# Tuning a minibinder against Sphingomonas TorD

The target is the cytoplasmic chaperone TorD from Sphingomonas, possibly a single domain of it.

Target sequence: MEQLSPTDALREAISRVGSQSAMGRLVGVTQAAVWGWLKLNKPLPAEHVLLVERETGIPKEVLRPDIYPDDSATPRASLEPAR

Starting binder: SEDLEEYLKSFDVRQYREAKRDFQALLDEGVPRSEIEETFAEYIEEEFPDLVEAFGDPEALAEIFVEALLDADDDESAEEFREKVYEKLLEALA

Computed backbone of the complex, before any changes:
């Protein structure tokens, strides 16, 4: 319930890194590109997810749940039936 | 001036081509060029305050730089780019 949306997760990631400019330096894009992600309500691009998780502590499952589904949110019994 | 040359040298060939790519991607998404210039002016003001002080107008700096990046040919060298921007900045100061 208190999970961030992907866009809110991106804003939190930027806050933890320090600024849009700092995020750009981290992931190898310009500040304008980072600003554009926020302007267009985009999530963090897929190619940056693992690096940003490592540097910010925000889980990849929160940054991009469409790419990295959170197994803890799915009951394990439903995925691996009992024998 | 020397401040302008130092700013232009901070844009190595990798950063210059990445900047062109990133600005073009924003245009392709429908972001107005004026908004790209505005956010880039904020970046210049944050990162290169001595350049802004010497030139006096971060929005004009951003306009010149963004125009030069978007007009650059894919095979233009970083040195050719820097010389072109330097000439445009000197003309703007004249």
């Amino acid at each position: 319930m208190e999970q961030l949306s992907p866009t809110d997760a991106l804003r939190e990631a930027i806050s933890r890194v320090g600024s849009q400019s700092a995020m750009g330096r981290l992931v190898g894009v310009t500040q304008a590109a980072v600003w554009g992600w926020l302007k267009l309500n985009k999530p963090l691009p897929a190619e940056h997810v693992l690096l940003v998780e490592r540097e910010t502590g925000i889980p990849k499952e929160v940054l991009r749940p469409d790419i990295y589904p959170d197994d803890s949110a799915t009951p394990r019994a439903s995925l691996e039936p009992a024998r | 001036s020397e401040d302008l040359e130092e700013y232009l040298k901070s844009f190595d060939v990798r950063q210059y081509r990445e900047a062109k790519r990133d600005f073009q991607a924003l245009l392709d998404e429908g972001v107005p060029r004026s908004e790209i210039e505005e956010t880039f002016a904020e970046y210049i003001e944050e990162e290169f305050p001595d350049l802004v002080e010497a030139f006096g107008d971060p929005e004009a700096l951003a306009e010149i730089f963004v125009e030069a990046l978007l007009d650059a040919d894919d095979d233009e060298s970083a040195e050719e780019f820097r010389e072109k921007v330097y000439e445009k900045l000197l003309e703007a100061l004249a």

Every structure and binding outcome here comes from computer prediction, and none has been measured.

## Trial 1: A19E, D22N, E35K

The starting binder is the first baseline. On its second helix, A19 grazes target T30, while D22 hydrogen-bonds to that threonine's side chain and backbone and touches target A33. On the third helix, E35 rests against target W35 and forms a salt bridge with target K39.

Predicted binding is greatly weakened relative to the baseline, and no reliable bound arrangement emerges. A lysine facing target K39 could be repelled, and N22 may accept hydrogen bonds less strongly than aspartate, but these effects cannot be separated.

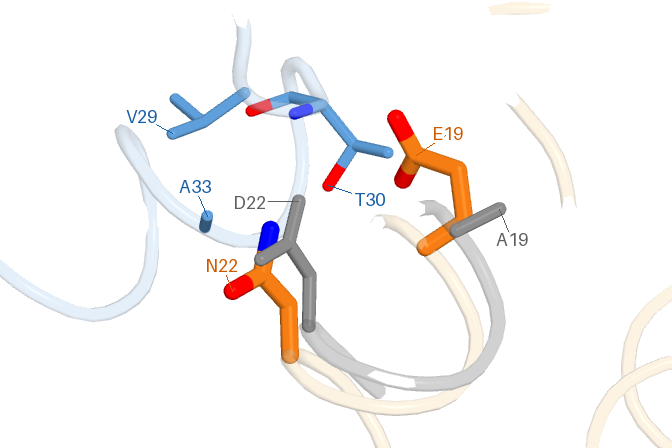
D22N and A19E overlaid on the baseline pose near target V29, T30 and A33, with old side chains gray, new ones orange and target residues blue. In every panel, a dashed line is a polar contact in that particular model; only those that persist from model to model count as bonds in the text.

## Trial 2: D22R, E29V

Two acids on the binder's second helix change: D22, the partner of target T30, and E29, which touches target L40 and pairs with target K42.

The mutations are predicted to make a far looser binder than the baseline, with no dependable placement on the target. Arginine cannot stand in as a hydrogen-bond acceptor, and valine cannot form a salt bridge, so either loss could contribute.

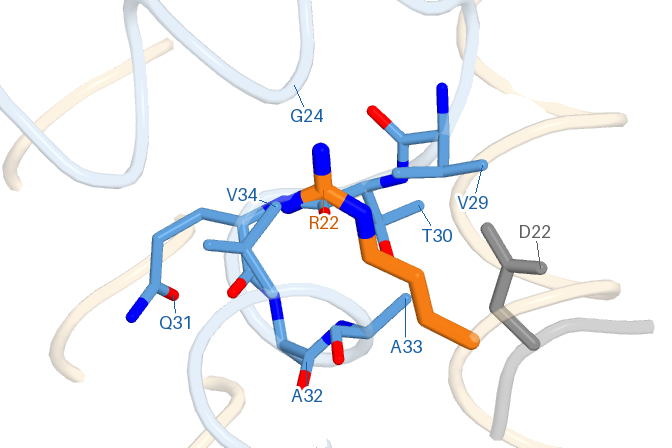
D22R overlaid on the baseline pose, beside target residues including T30, A32 and A33.

## Trial 3: F40V, Y43F, E47Q

On the binder's third helix, F40 brushes target Q31, Y43 lies against the same glutamine, and E47 forms a salt bridge with target R25.

With these mutations in place, the binder is expected to bind much worse, and its pose becomes uncertain. The changes look modest, but together they remove hydrophobic bulk, a hydroxyl and a charge, possibly disturbing both helix packing and target recognition.

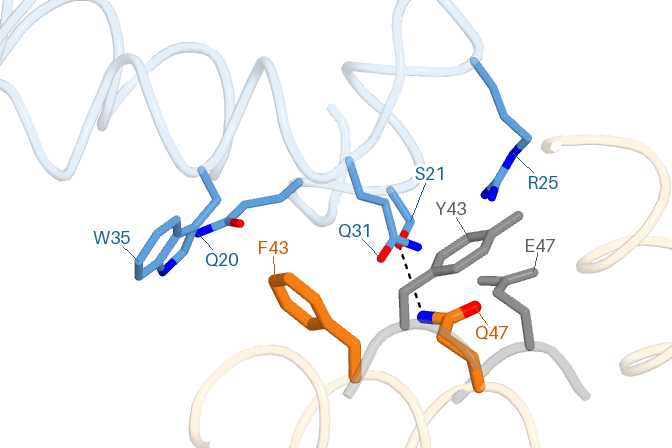
Y43F and E47Q near target S21, R25 and Q31.

## Trial 4: V31F, E35Y, T39Q

All three binder residues contact target W35. The loop residue V31 also touches target L40, E35 pairs with target K39, and third-helix T39 touches target A32 and hydrogen-bonds to target Q31.

The combination sharply weakens predicted binding, leaving no convincing complex. Three larger side chains may crowd the tryptophan, and tyrosine lacks the charge that suited the target's lysine.

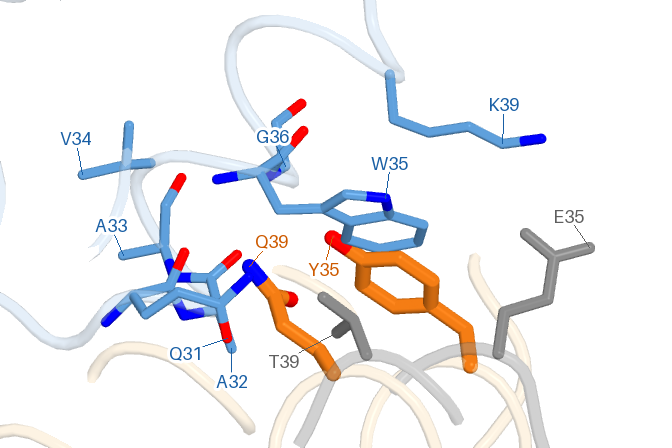
E35Y and T39Q overlaid on the baseline pose near target Q31, W35 and K39.

## Trial 5: Q15M, E35D, T39N

Binder Q15, on the second helix, has no lasting target contact. E35 and T39 flank target W35, reaching target K39 and Q31 respectively.

This variant's modelled grip is tighter than before, and it becomes the baseline. M15 now lies against target V29 and T30. D35 keeps the tryptophan contact and salt bridge, while N39 gives up target A32 but retains its other partners. Methionine may extend the nonpolar contact surface while the other two preserve the polar pairings, though none can be credited alone.

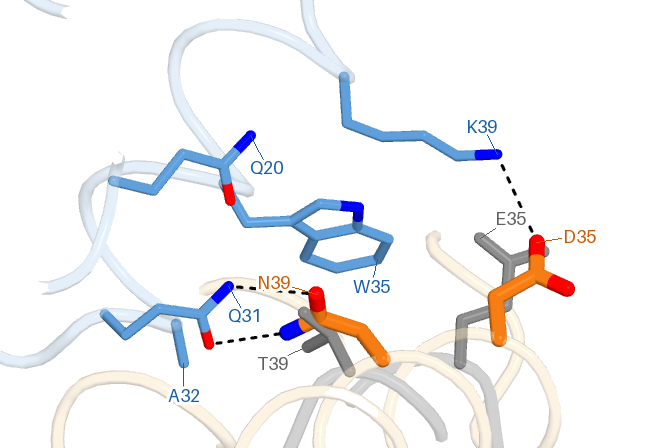
T39N and E35D beside target Q31, W35 and K39.

## Trial 6: F23L, D35E

Binder F23, on the second helix, rests on target A32. D35, beside target W35 and K39, returns to glutamate.

Predicted binding is about unchanged, so the baseline stays. L23 only skims target A32, and E35 keeps both partners. Unless the two effects cancel, position 35 accepts either acid and position 23 can do without its ring.

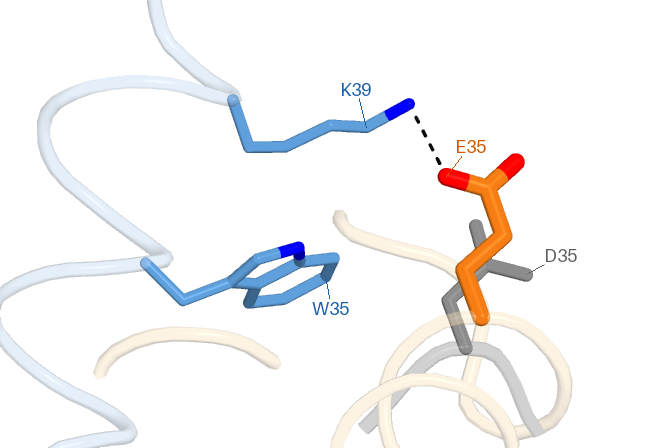
D35E beside target W35 and K39.

## Trial 7: D35W, N39D

Both binder residues touch target W35, with D35 paired to target K39 and N39 hydrogen-bonded to target Q31.

The computed result is a far looser binder than the baseline, without a trustworthy pose. Tryptophan adds bulk and cannot make the salt bridge, while aspartate at 39 gives up a hydrogen-bond donor and may bury a charge. Moving the acid one helical turn does not appear to replace it.

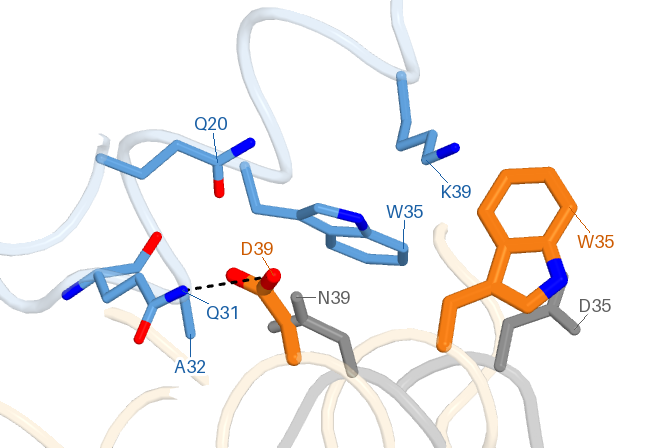
N39D and D35W near target Q31, W35 and K39.

## Trial 8: E2P, E18A, I36M

Binder E2 sits at the start of the first helix with no regular target partner. Second-helix E18 brushes target G28, V29 and T30, and third-helix I36 contacts target W35.

With these mutations, the binder is expected to bind better, and all three enter the baseline. P2 stays off the target, A18 grazes only target T30, and M36 keeps the tryptophan contact. Some starting contacts also return: binder D22 regains its packing and backbone hydrogen bond with target T30, and binder L26 meets target A32 again. Trimming an acid near D22 may help it settle, or flexible methionine may fit the tryptophan better.

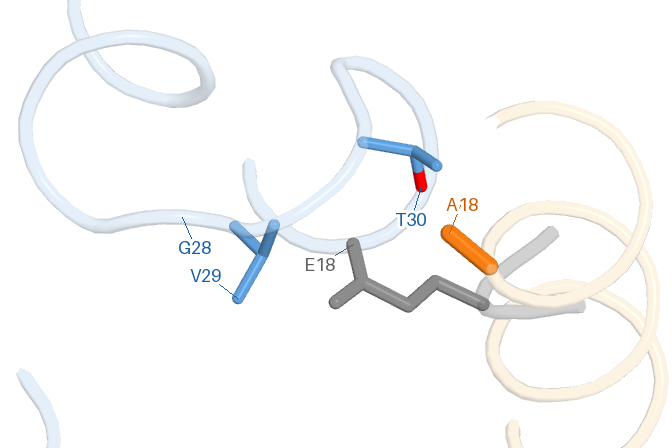
E18A near target G28, V29 and T30.

## Trial 9: D22Y, Y43D

Binder D22, hydrogen-bonded to target T30, and binder Y43, lying against target Q31, trade side-chain types.

The swap greatly weakens predicted binding, and the binder finds no clear position. Tyrosine is probably too large to reproduce aspartate's close hydrogen bonds, while aspartate offers the glutamine little surface to rest on.

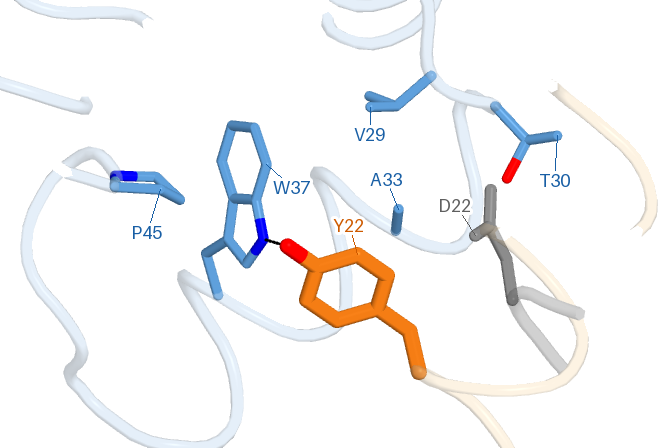
D22Y near target T30, A33 and W37.

## Trial 10: V31S, Y43F

Binder V31 contacts target W35 and L40 from its loop, and Y43 contacts target Q31.

The variant's predicted grip is much looser than before, with no reliable pose to inspect. Serine is probably a poor match for the hydrophobic patch. Y43F has now appeared in two large setbacks, so the hydroxyl might matter, but other mutations accompany it both times.

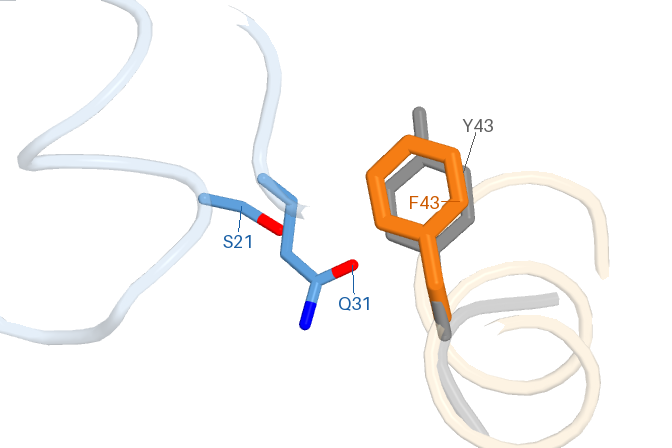
Y43F overlaid on the baseline pose near target S21 and Q31.

## Trial 11: V13K, A68L

Binder V13 is on the second helix and A68 on the fifth. Neither makes sustained contact with the target.

Predicted binding is improved relative to the baseline, and both mutations are carried forward. K13 and L68 also stay off the target, so contacts do not explain the gain. An effect on the binder's own fold is possible, since lysine suits a helix better than valine and leucine could add internal packing.

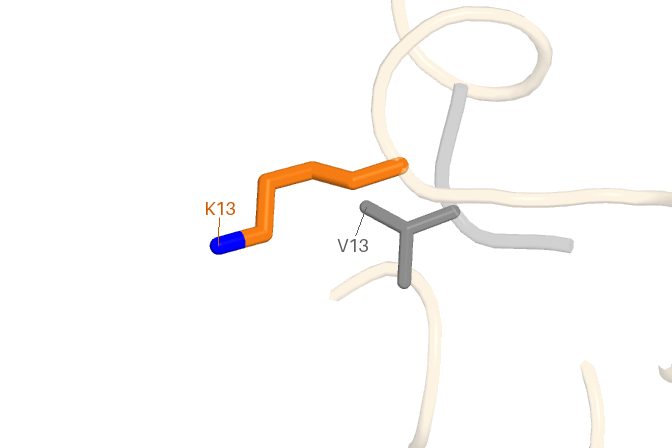
V13K, with no target residue close enough to show.

## Trial 12: A18P, Y43E

Binder A18 lightly touches target T30, while Y43 leans on target Q31.

These mutations are predicted to make the binder far looser than the baseline. Yet P18 still grazes target T30, and E43 keeps target Q31 while adding a hydrogen bond to target S21. Proline may strain the second helix, or losing the tyrosine may cost more than the new bond returns.

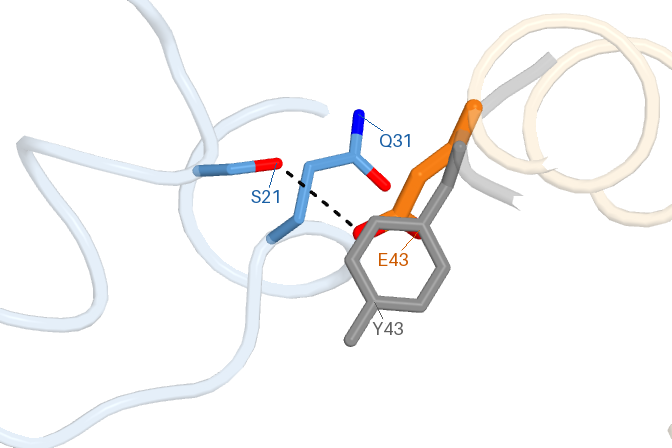
Y43E beside target S21 and Q31.

## Trial 13: A19T, F23Y, E67D

Binder A19 grazes target T30 and F23 contacts target A32. E67, on the fifth helix, has no consistent target partner.

With this set in place, the binder is expected to bind worse. The mutated positions keep their contact patterns, but binder D22 loses its packing and backbone hydrogen bond with target T30, and binder L26 shifts from target A32 to L40. Larger, more polar side chains at 19 and 23 may nudge the second helix out of position.

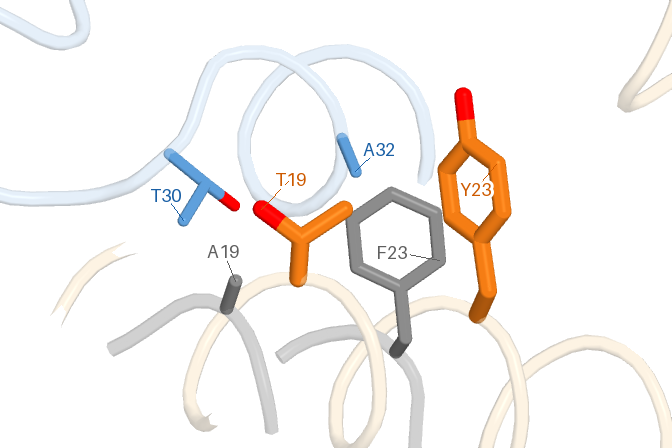
F23Y and A19T near target T30 and A32.

## Trial 14: S10E, F23Y, P58K

Binder F23, against target A32, changes alongside first-helix S10 and fifth-helix P58, neither of which engages the target.

The mutations greatly weaken computed binding. Y23 still touches target A32, and the others remain uninvolved, so the contacts offer no explanation. A hydroxyl may be unwelcome beside the alanine, which would fit the previous trial, but effects on the binder's fold are also possible.

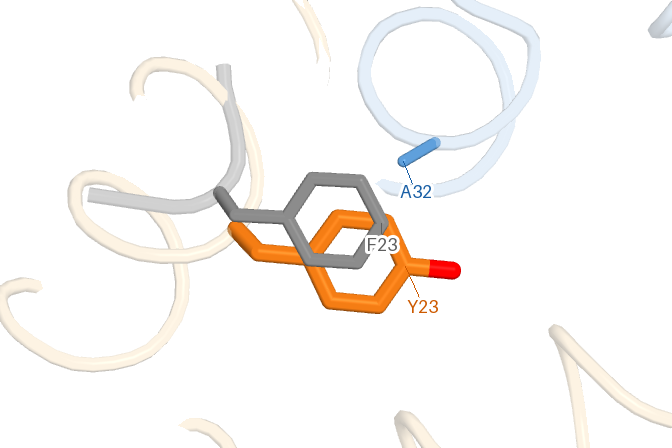
F23Y beside target A32.

## Trial 15: A19T, F55V

Binder A19 just reaches target T30, while F55, on the fourth helix, makes no lasting target contact.

This variant's modelled grip is looser than before. T19 still grazes the threonine and V55 gains no partner, leaving the cause unclear. Threonine is less favorable in a helix than alanine, and shrinking F55 could leave a gap within the binder.

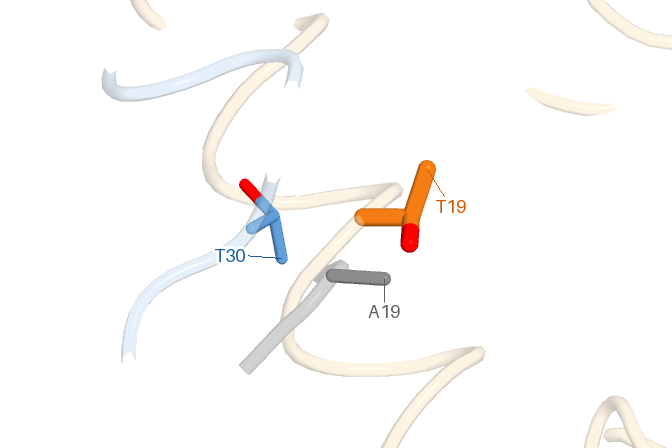
A19T beside target T30.

## Trial 16: D28K, E45L, E47N

Second-helix D28 and third-helix E45 of the binder have no regular target partners. Binder E47 touches target S21 and pairs with target R25.

Predicted binding is severely weakened relative to the baseline. N47 loses both contacts, and K28 and L45 add none. The missing salt bridge is a likely contributor, although the binder also becomes considerably less negative opposite a site bearing arginine and lysines.

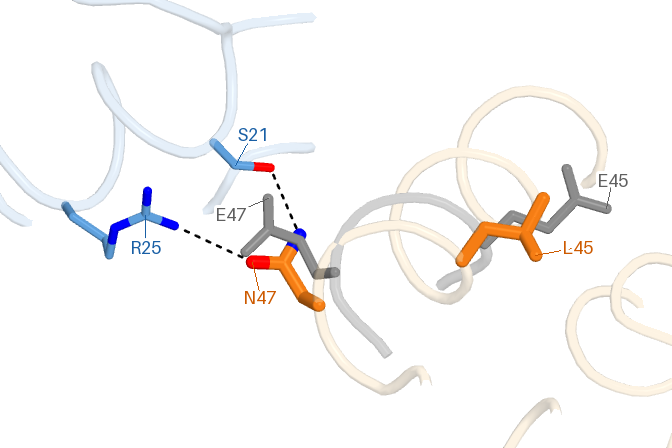
E47N and E45L near target S21 and R25.

## Trial 17: L26S, N39M, E47Q

Binder L26, on the second helix, nestles against target A32 and W35. N39 touches that tryptophan and hydrogen-bonds to target Q31, and E47 meets target S21 and R25.

The prediction is a far looser binder than the baseline, with no well-defined complex. Hydrophobic packing, a hydrogen bond and a salt bridge are probably all compromised at once.

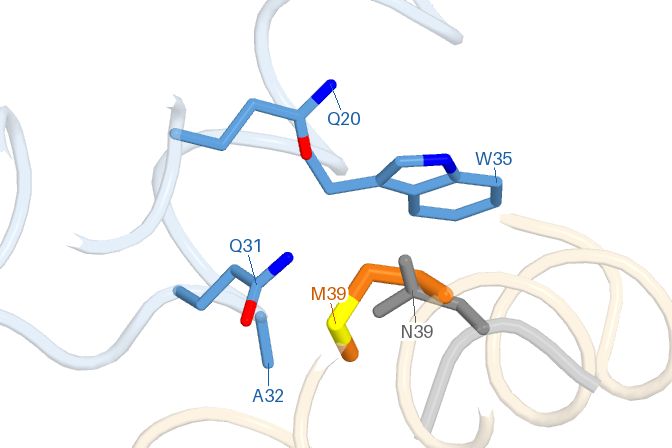
N39M near target Q31, A32 and W35.

## Trial 18: E29G, E46Y, E47D

Binder E29 contacts target L40 and K42. On the third helix, E46 brushes target S19, and E47 touches target S21 while pairing with target R25.

With these mutations, the binder is expected to bind worse, and the baseline stands. G29 loses its salt bridge and only skims target L40, while Y46 has no steady partner. D47 hydrogen-bonds to target S21 but drops target R25, perhaps because it is too short. Binder D35 also loses its packing against target K39. The lost charge pairs plausibly contribute to the decline.

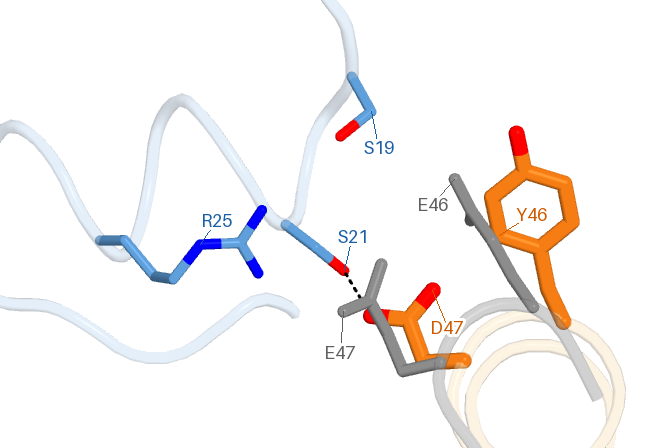
E47D and E46Y near target S19, S21 and R25.

## What this target wants from a binder

The best design comes from trial 11 and carries E2P, V13K, Q15M, E18A, E35D, I36M, T39N and A68L. It is predicted to bind far better than the starting binder, with a confidently modelled interface.

Final binder: SPDLEEYLKSFDKRMYRAAKRDFQALLDEGVPRSDMEENFAEYIEEEFPDLVEAFGDPEALAEIFVELLLDADDDESAEEFREKVYEKLLEALA

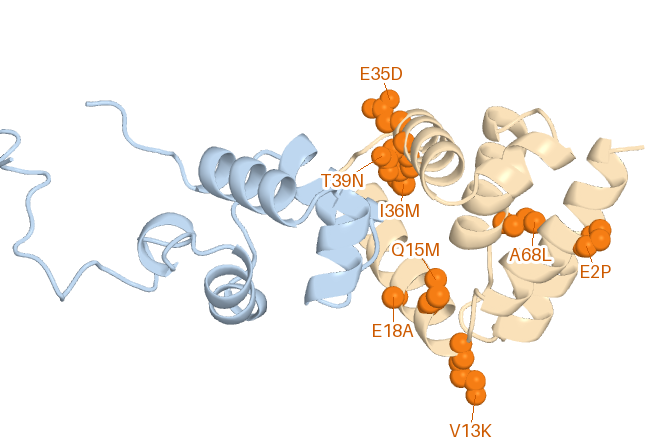
The final complex, with the target pale blue, the binder pale orange and side chains that differ from the start as orange spheres.

Every trial combines mutations, so preferences at single positions are inferences. The predictions favor a hydrophobic center, with binder L26, V31 and M36 around target W35, and phenylalanine or leucine at 23 facing target A32. Methionine at 15 may extend that surface toward target V29 and T30.

Around this center, they favor well-placed polar partners: binder D22 hydrogen-bonding to target T30, and Y43 plus a small neutral residue at 39, asparagine or threonine, meeting target Q31. They also favor an acid opposite each of three target charges: binder E29 for K42, aspartate or glutamate at 35 for K39, and the full reach of E47 for R25.

The predictions argue against removing those acids, replacing Y43, crowding target W35 or putting serine in the hydrophobic center. They also suggest caution with tyrosine at binder position 23, proline at 18 and side chains larger than alanine at 19.